Target, a bacterial GIY-YIG domain-containing protein: MKQRKFYVYIITNKNNTTFYIGVSDNLMRRMFEHRNELIDGFSKKYQLHKLVYFEEFNYIYNAIRREKQLKNWHRDWKINLIKKDNPNFKDLSEEWFEEMPKQVRHDKKRDSEISSG

Starting design, a 75-residue minibinder: DLSAEEKERMFRALVRFLVRALKRGGEDEDVTPPDLGHALRKAGTAESQRLMIFFLDMGPDELERLAAEVRRRLA

Folding the sequences together gives this model.
Amino acid sequence: MKQRKFYVYIITNKNNTTFYIGVSDNLMRRMFEHRNELIDGFSKKYQLHKLVYFEEFNYIYNAIRREKQLKNWHRDWKINLIKKDNPNFKDLSEEWFEEMPKQVRHDKKRDSEISSG
Amino acid sequence: DLSAEEKERMFRALVRFLVRALKRGGEDEDVTPPDLGHALRKAGTAESQRLMIFFLDMGPDELERLAAEVRRRLA
């Protein structure tokens, strides 16, 4: 049987101040949509583009239960969860979209010179 | 679907599993609900998978009770 995976994930803004929890069966596509602000609502409003955490499940029901659980968690619990495997809050999806030519991306330093968010 | 007796039995099994897992992993630091879920995922055994199902239905108050009991047993 073909293994189908489901993901519970956490995204945040540049300054790691606002978090959103979601579930998807195609995390790469979902992150493309978030990074390009193609989904109306909370994540677009607060520019939540950075993937800082995800968990993989074999069954959608468990992923949904985990999503609901995490949405009810205190902020400090979510932060500690992320820090266990990603203490520097790196964007875990960054390399997923490095297929564009570097000249098109130009230079992260200049483009991202938005001071803080 | 779980009776009160079954829930208590599952809770106690979960406590014993987590105490054992966290003792092997280190100190008796301040244990929080994220630490409990991490230990369950890291174990990757059939037992931990069954306990994870029960764990996933626990709300914040139940998770704080679980963490408190695990901390007490580690102390």
């Amino acid at each position: 049987m073909k293994q189908r995976k489901f993901y519970v994930y956490i995204i945040t803004n540049k300054n790691n101040t606002t978090f959103y929890i979601g579930v998807s069966d195609n995390l790469m596509r979902r992150m493309f949509e978030h990074r390009n602000e193609l989904i109306d609502g909370f994540s677009k409003k607060y520019q939540l583009h950075k993937l800082v955490y995800f968990e993989e499940f074999n069954y959608i029901y468990n992923a949904i239960r985990r999503e609901k659980q995490l949405k009810n968690w205190h902020r400090d619990w979510k932060i500690n969860l992320i820090k266990k495997d990603n203490p520097n809050f790196k964007d875990l999806s960054e390399e997923w979209f490095e297929e564009m030519p570097k000249q098109v991306r130009h230079d992260k330093k200049r483009d991202s010179e938005i001071s803080s968010g | 679907d779980l009776s009160a007796e079954e829930k208590e039995r599952m809770f106690r099994a979960l406590v014993r599993f987590l105490v054992r897992a966290l003792k092997r992993g280190g100190e008796d630091e301040d244990v929080t609900p994220p630490d409990l879920g991490h230990a369950l995922r890291k174990a990757g055994t059939a037992e931990s998978q069954r306990l994870m199902i029960f764990f996933l239905d626990m709300g914040p108050d139940e998770l704080e009770r679980l963490a408190a009991e695990v901390r007490r047993r580690l102390a």

The site on the target has a hydrophobic patch of W73, W77 and L81, bordered by N80 and K84, and a more polar stretch that includes E55, N62, R65, R66 and Q69. All structures and effects on binding here are computed, and none has been tested by experiment. Each round edits the incumbent, the best design so far, and is compared with it.

Binder R41 hydrogen-bonds to target Y53 and pairs with target E55, the backbone of binder F55 bonds to target Q69, and binder L56 rests against target N62, R65 and R66. What does R41->S + F55->L + L56->Q do to binding?

It is predicted to impair it severely. No reliable pose emerges, and the blame cannot be divided among the three edits.

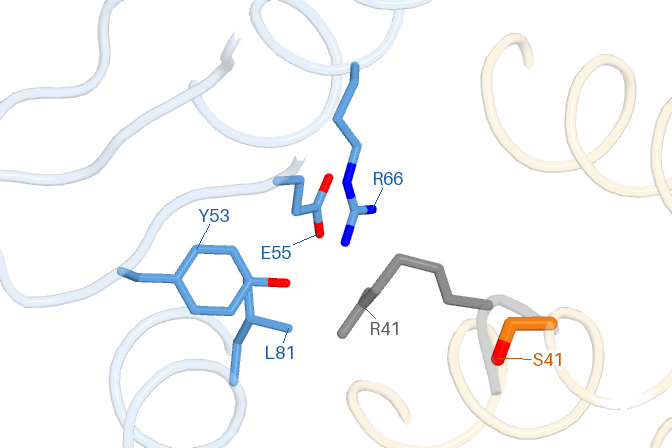
R41->S overlaid on the earlier pose near target Y53, E55 and R66, with the old side chain gray, the new one orange and target residues blue. Throughout, dashed lines are the polar contacts of just the one model drawn; the text follows the consensus of the predictions, so the two can differ.

Suppose L56->R alone replaces the leucine lying against target N62, R65 and R66. What happens to binding?

Predicted binding decreases, and the binder's placement becomes uncertain. A positive charge is probably unwelcome beside two target arginines.

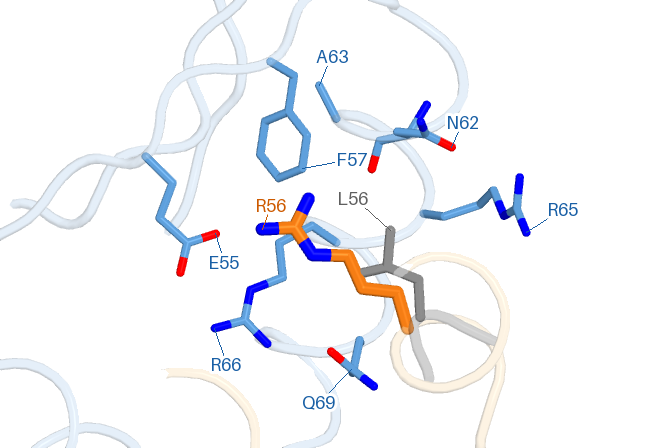
L56->R overlaid on the earlier pose, with target N62, R65 and R66.

Binder P60 touches target N72 and W77. Is P60->Y one to keep, cut or shrug at?

Cut; modelled binding worsens. There is no dependable pose to inspect, but tyrosine may be too bulky for the proline's space.

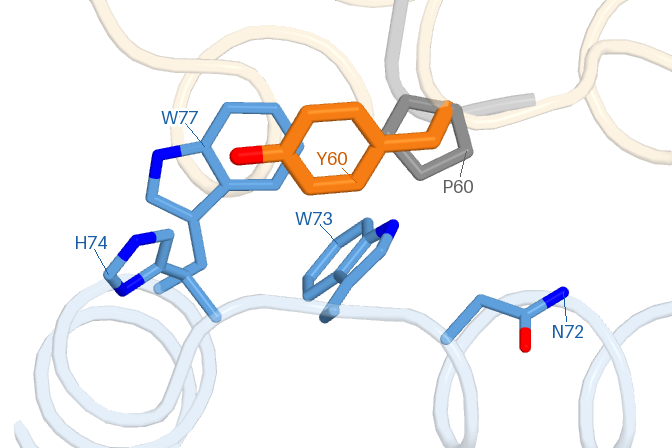
P60->Y beside target N72, W73, H74 and W77.

Binder D35 forms a salt bridge with target K84. Briefly, how does D35->Q affect binding?

It impairs it, by prediction. Glutamine removes the charge, but without a settled pose it is unclear whether that is the cause.

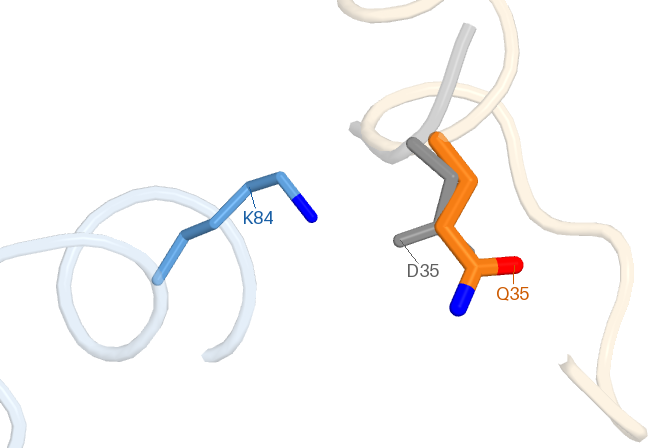
D35->Q beside target K84.

What happens if P33->E replaces a proline that leans on target W77?

Computed binding decreases, and no clear docking remains. A carboxylate is probably a poorer partner for tryptophan than proline's nonpolar ring.

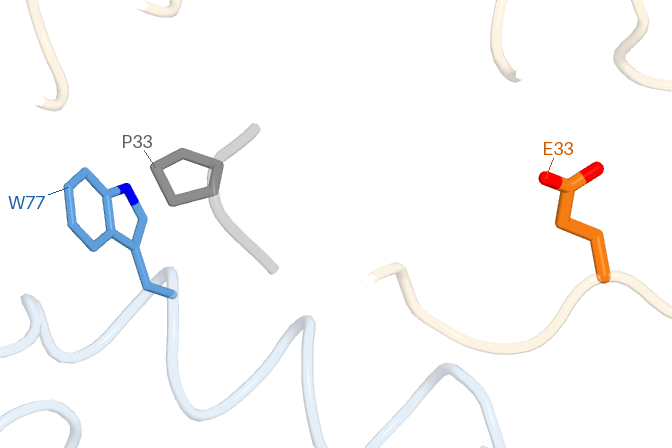
P33->E overlaid on the earlier pose, with target W77.

Binder P34 nestles among target W73, W77, N80 and L81. What is the call on P34->F?

Cut; binding is expected to worsen, and the pose is uncertain. Phenylalanine is hydrophobic too, which suggests that size or backbone shape matters here.

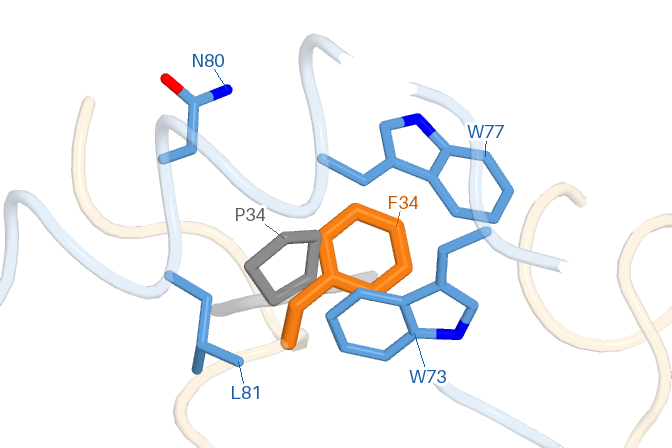
P34->F among target W73, W77, N80 and L81.

Binder P34 and L63 both contact target W73 and W77, while binder I53 grazes target N62 and R65. How does binding fare with P34->R + I53->E + L63->R?

It is greatly impaired in the prediction, with no trustworthy pose. Two charges on the hydrophobic patch are a plausible cause, though no edit is isolated.

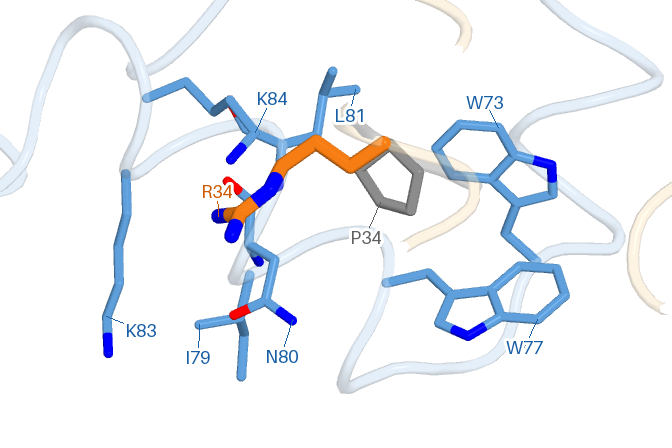
P34->R overlaid on the earlier pose, with target W73, W77, N80 and L81.

Say R41->E reverses the charge of the arginine that bonds to target Y53 and E55 and sits near target R66. Where does binding go?

Down, as modelled, and the binder finds no definite position. Glutamate might suit target R66, but it gives up the salt bridge and probably repels target E55.

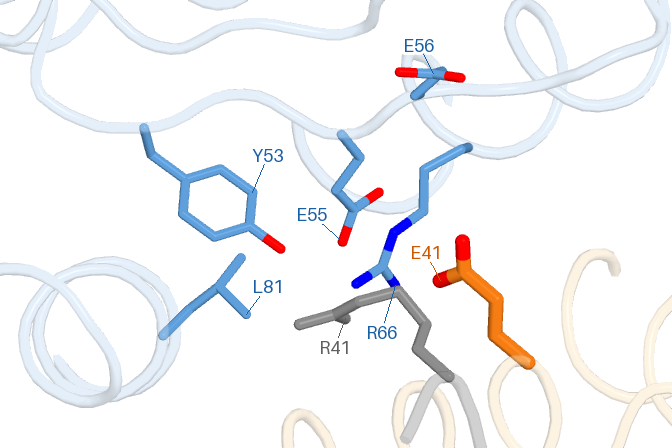
R41->E near target Y53, E55 and R66.

R41->N puts a neutral side chain in place of that same partner of target Y53 and E55. Keep or cut?

Cut; predicted binding worsens, again without a reliable pose. Since a neutral residue also loses, arginine's reach and positive charge likely both help.

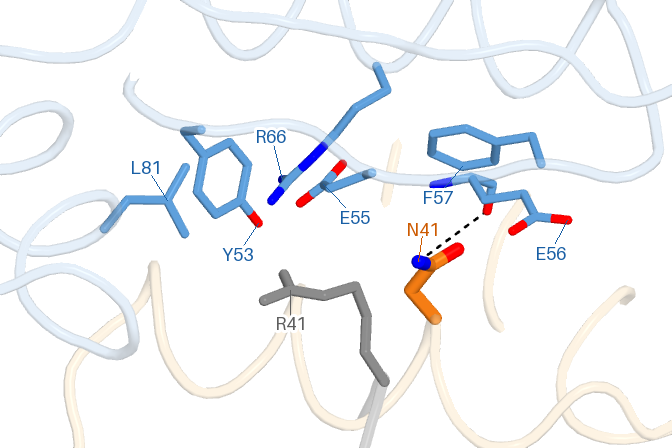
R41->N near target Y53, E55 and R66.

Binder D57, in the third helix, makes a salt bridge with target R65. What is the effect of D57->P?

It sharply impairs computed binding and leaves the pose unresolved. Proline removes the charge pair and may also distort the helix.

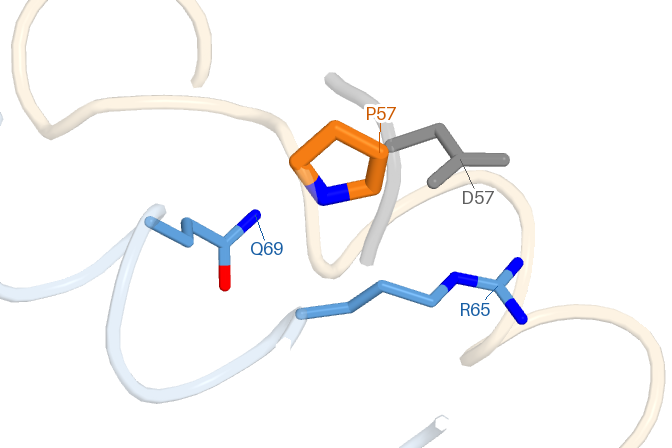
D57->P overlaid on the earlier pose, with target R65 and Q69.

Binder T32 sits in a loop and has no lasting contact with the target. What happens with T32->E?

Predicted binding increases, and this variant replaces the starting design as the incumbent. Binder E32 hydrogen-bonds to target N80, probably because the longer side chain spans a gap that threonine cannot.

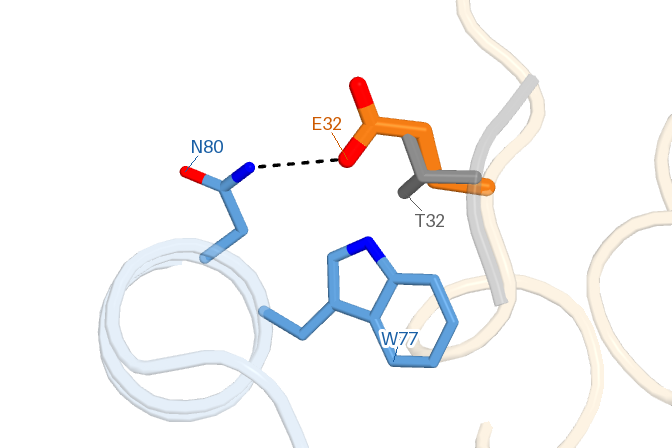
T32->E beside target W77 and N80.

Binder D30 and M52 make no consistent target contact, while binder L56 lies against target N62, R65 and R66. What is the verdict on D30->N + M52->Y + L56->I?

Keep; modelled binding improves greatly, and all three edits join E32 in the incumbent. Binder Y52, in the third helix, hydrogen-bonds to target E55 and R66 and presses against target F57. Binder I56 contacts target N62 and R66, binder I53 now settles on target N62, and binder N30, in a loop, still has no steady partner. The tyrosine, offering both a ring and a hydroxyl, is a plausible contributor, but the gain can be credited only to the set.

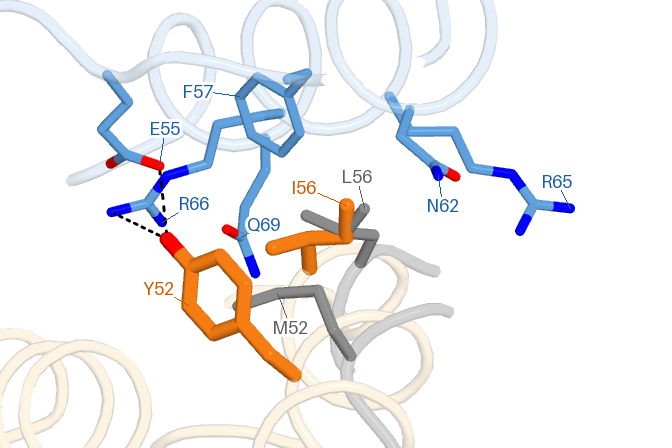
L56->I and M52->Y with target E55, F57, N62 and R66.

Binder D57 still pairs with target R65. In short, what does D57->S do?

It impairs predicted binding heavily, leaving no convincing pose. With serine and proline both losing, the missing negative charge is the likely common cause.

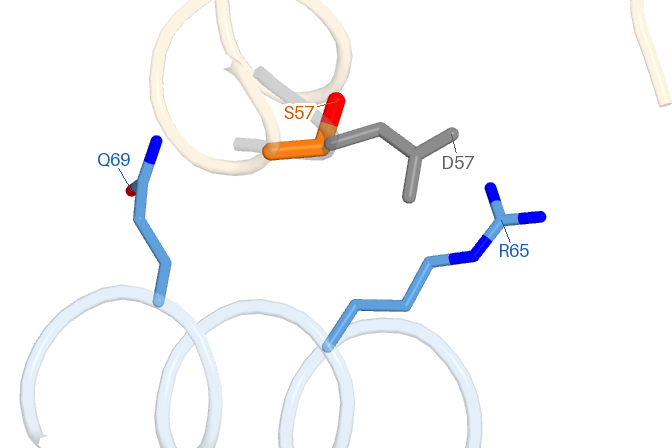
D57->S overlaid on the earlier pose, with target R65 and Q69.

Suppose D35->L replaces the aspartate paired with target K84. What becomes of binding?

Computed binding stays about where it is, and the incumbent keeps D35. Binder L35 only brushes target K84, while binder P33 gains contact with target W73. The salt bridge thus seems dispensable here. The earlier loss with glutamine may reflect either that side chain or the different incumbent.

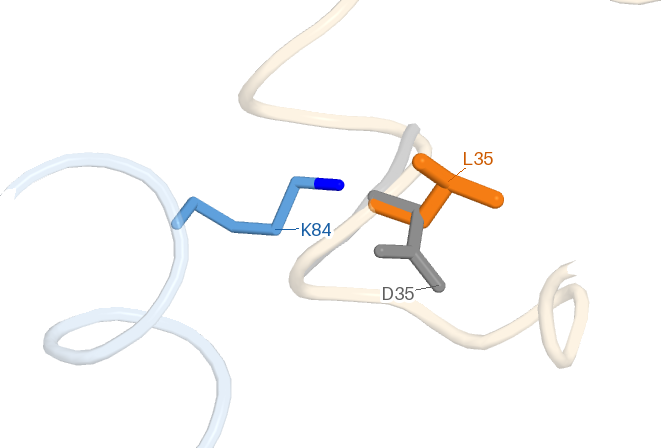
D35->L beside target K84.

Binder H38, in the second helix, rests against target K84. Keep, cut or indifferent on H38->N?

Cut; predicted binding worsens by a wide margin. Binder N38 holds no regular contact and the pose shifts, so that binder R41 no longer lies close to target R66. The histidine ring may help seat the helix.

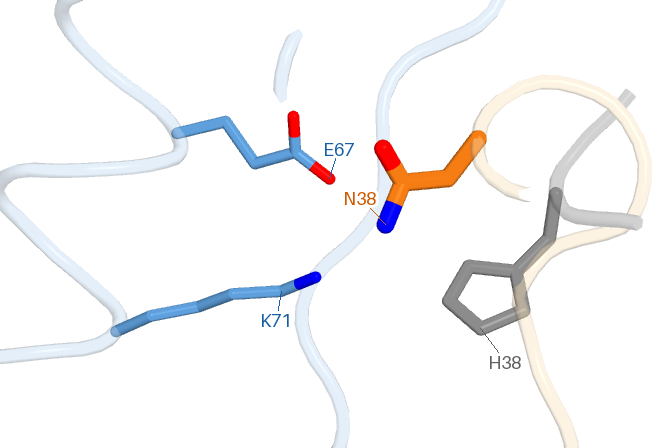
H38->N with the old binder overlaid on the new pose, showing target E67 and K71.

Binder E32 bonds to target N80, the backbone of binder F55 bonds to target Q69, and binder L63 touches target W73 and W77. How does E32->D + F55->Q + L63->D affect binding?

It is predicted to impair it badly, and no firm pose is found. A shorter reach at binder position 32 and a charge against the tryptophans could both hurt, but the three effects cannot be separated.

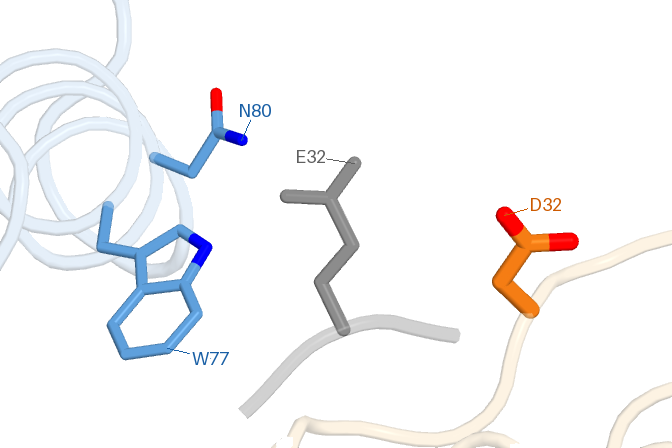
E32->D overlaid on the earlier pose, with target W77 and N80.

Which design comes out best overall?

It carries D30->N + T32->E + M52->Y + L56->I, is predicted to bind far better than the start, and has a confidently modelled interface.

Its sequence is: DLSAEEKERMFRALVRFLVRALKRGGEDENVEPPDLGHALRKAGTAESQRLYIFFIDMGPDELERLAAEVRRRLA

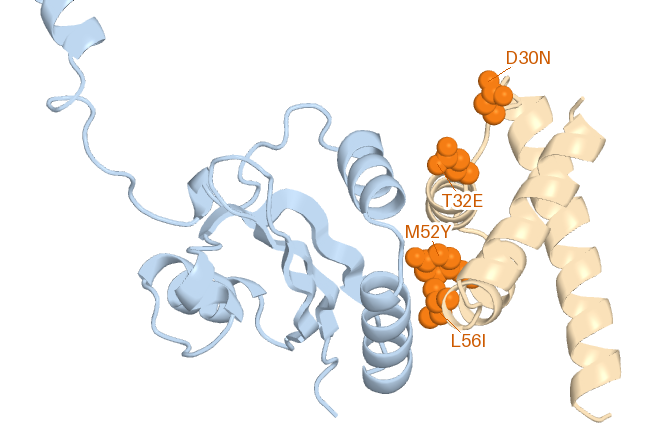
The whole final complex, with the target pale blue, the binder pale orange and the side chains that differ from the start as orange spheres.

So what does this target want from a binder?

The predictions favor compact, nonpolar side chains on and around the target's tryptophan patch, supplied by binder P33, P34, P60 and L63. At its rim, they favor glutamate at binder position 32 to reach target N80, and histidine at 38 against target K84. Binder position 35 can take leucine in the best design.

Along the polar stretch, they favor matched charges, with binder R41 facing target E55 and binder D57 facing target R65, while the backbone of binder F55 and M58 bonds to target Q69. Tyrosine at binder position 52 and isoleucine at 56 are favored as part of a set that also includes N30.

On the binder, the predictions argue against charges facing the tryptophans, bulky aromatics in place of P34 or P60, a positive charge at 56, and giving up H38, R41 or D57.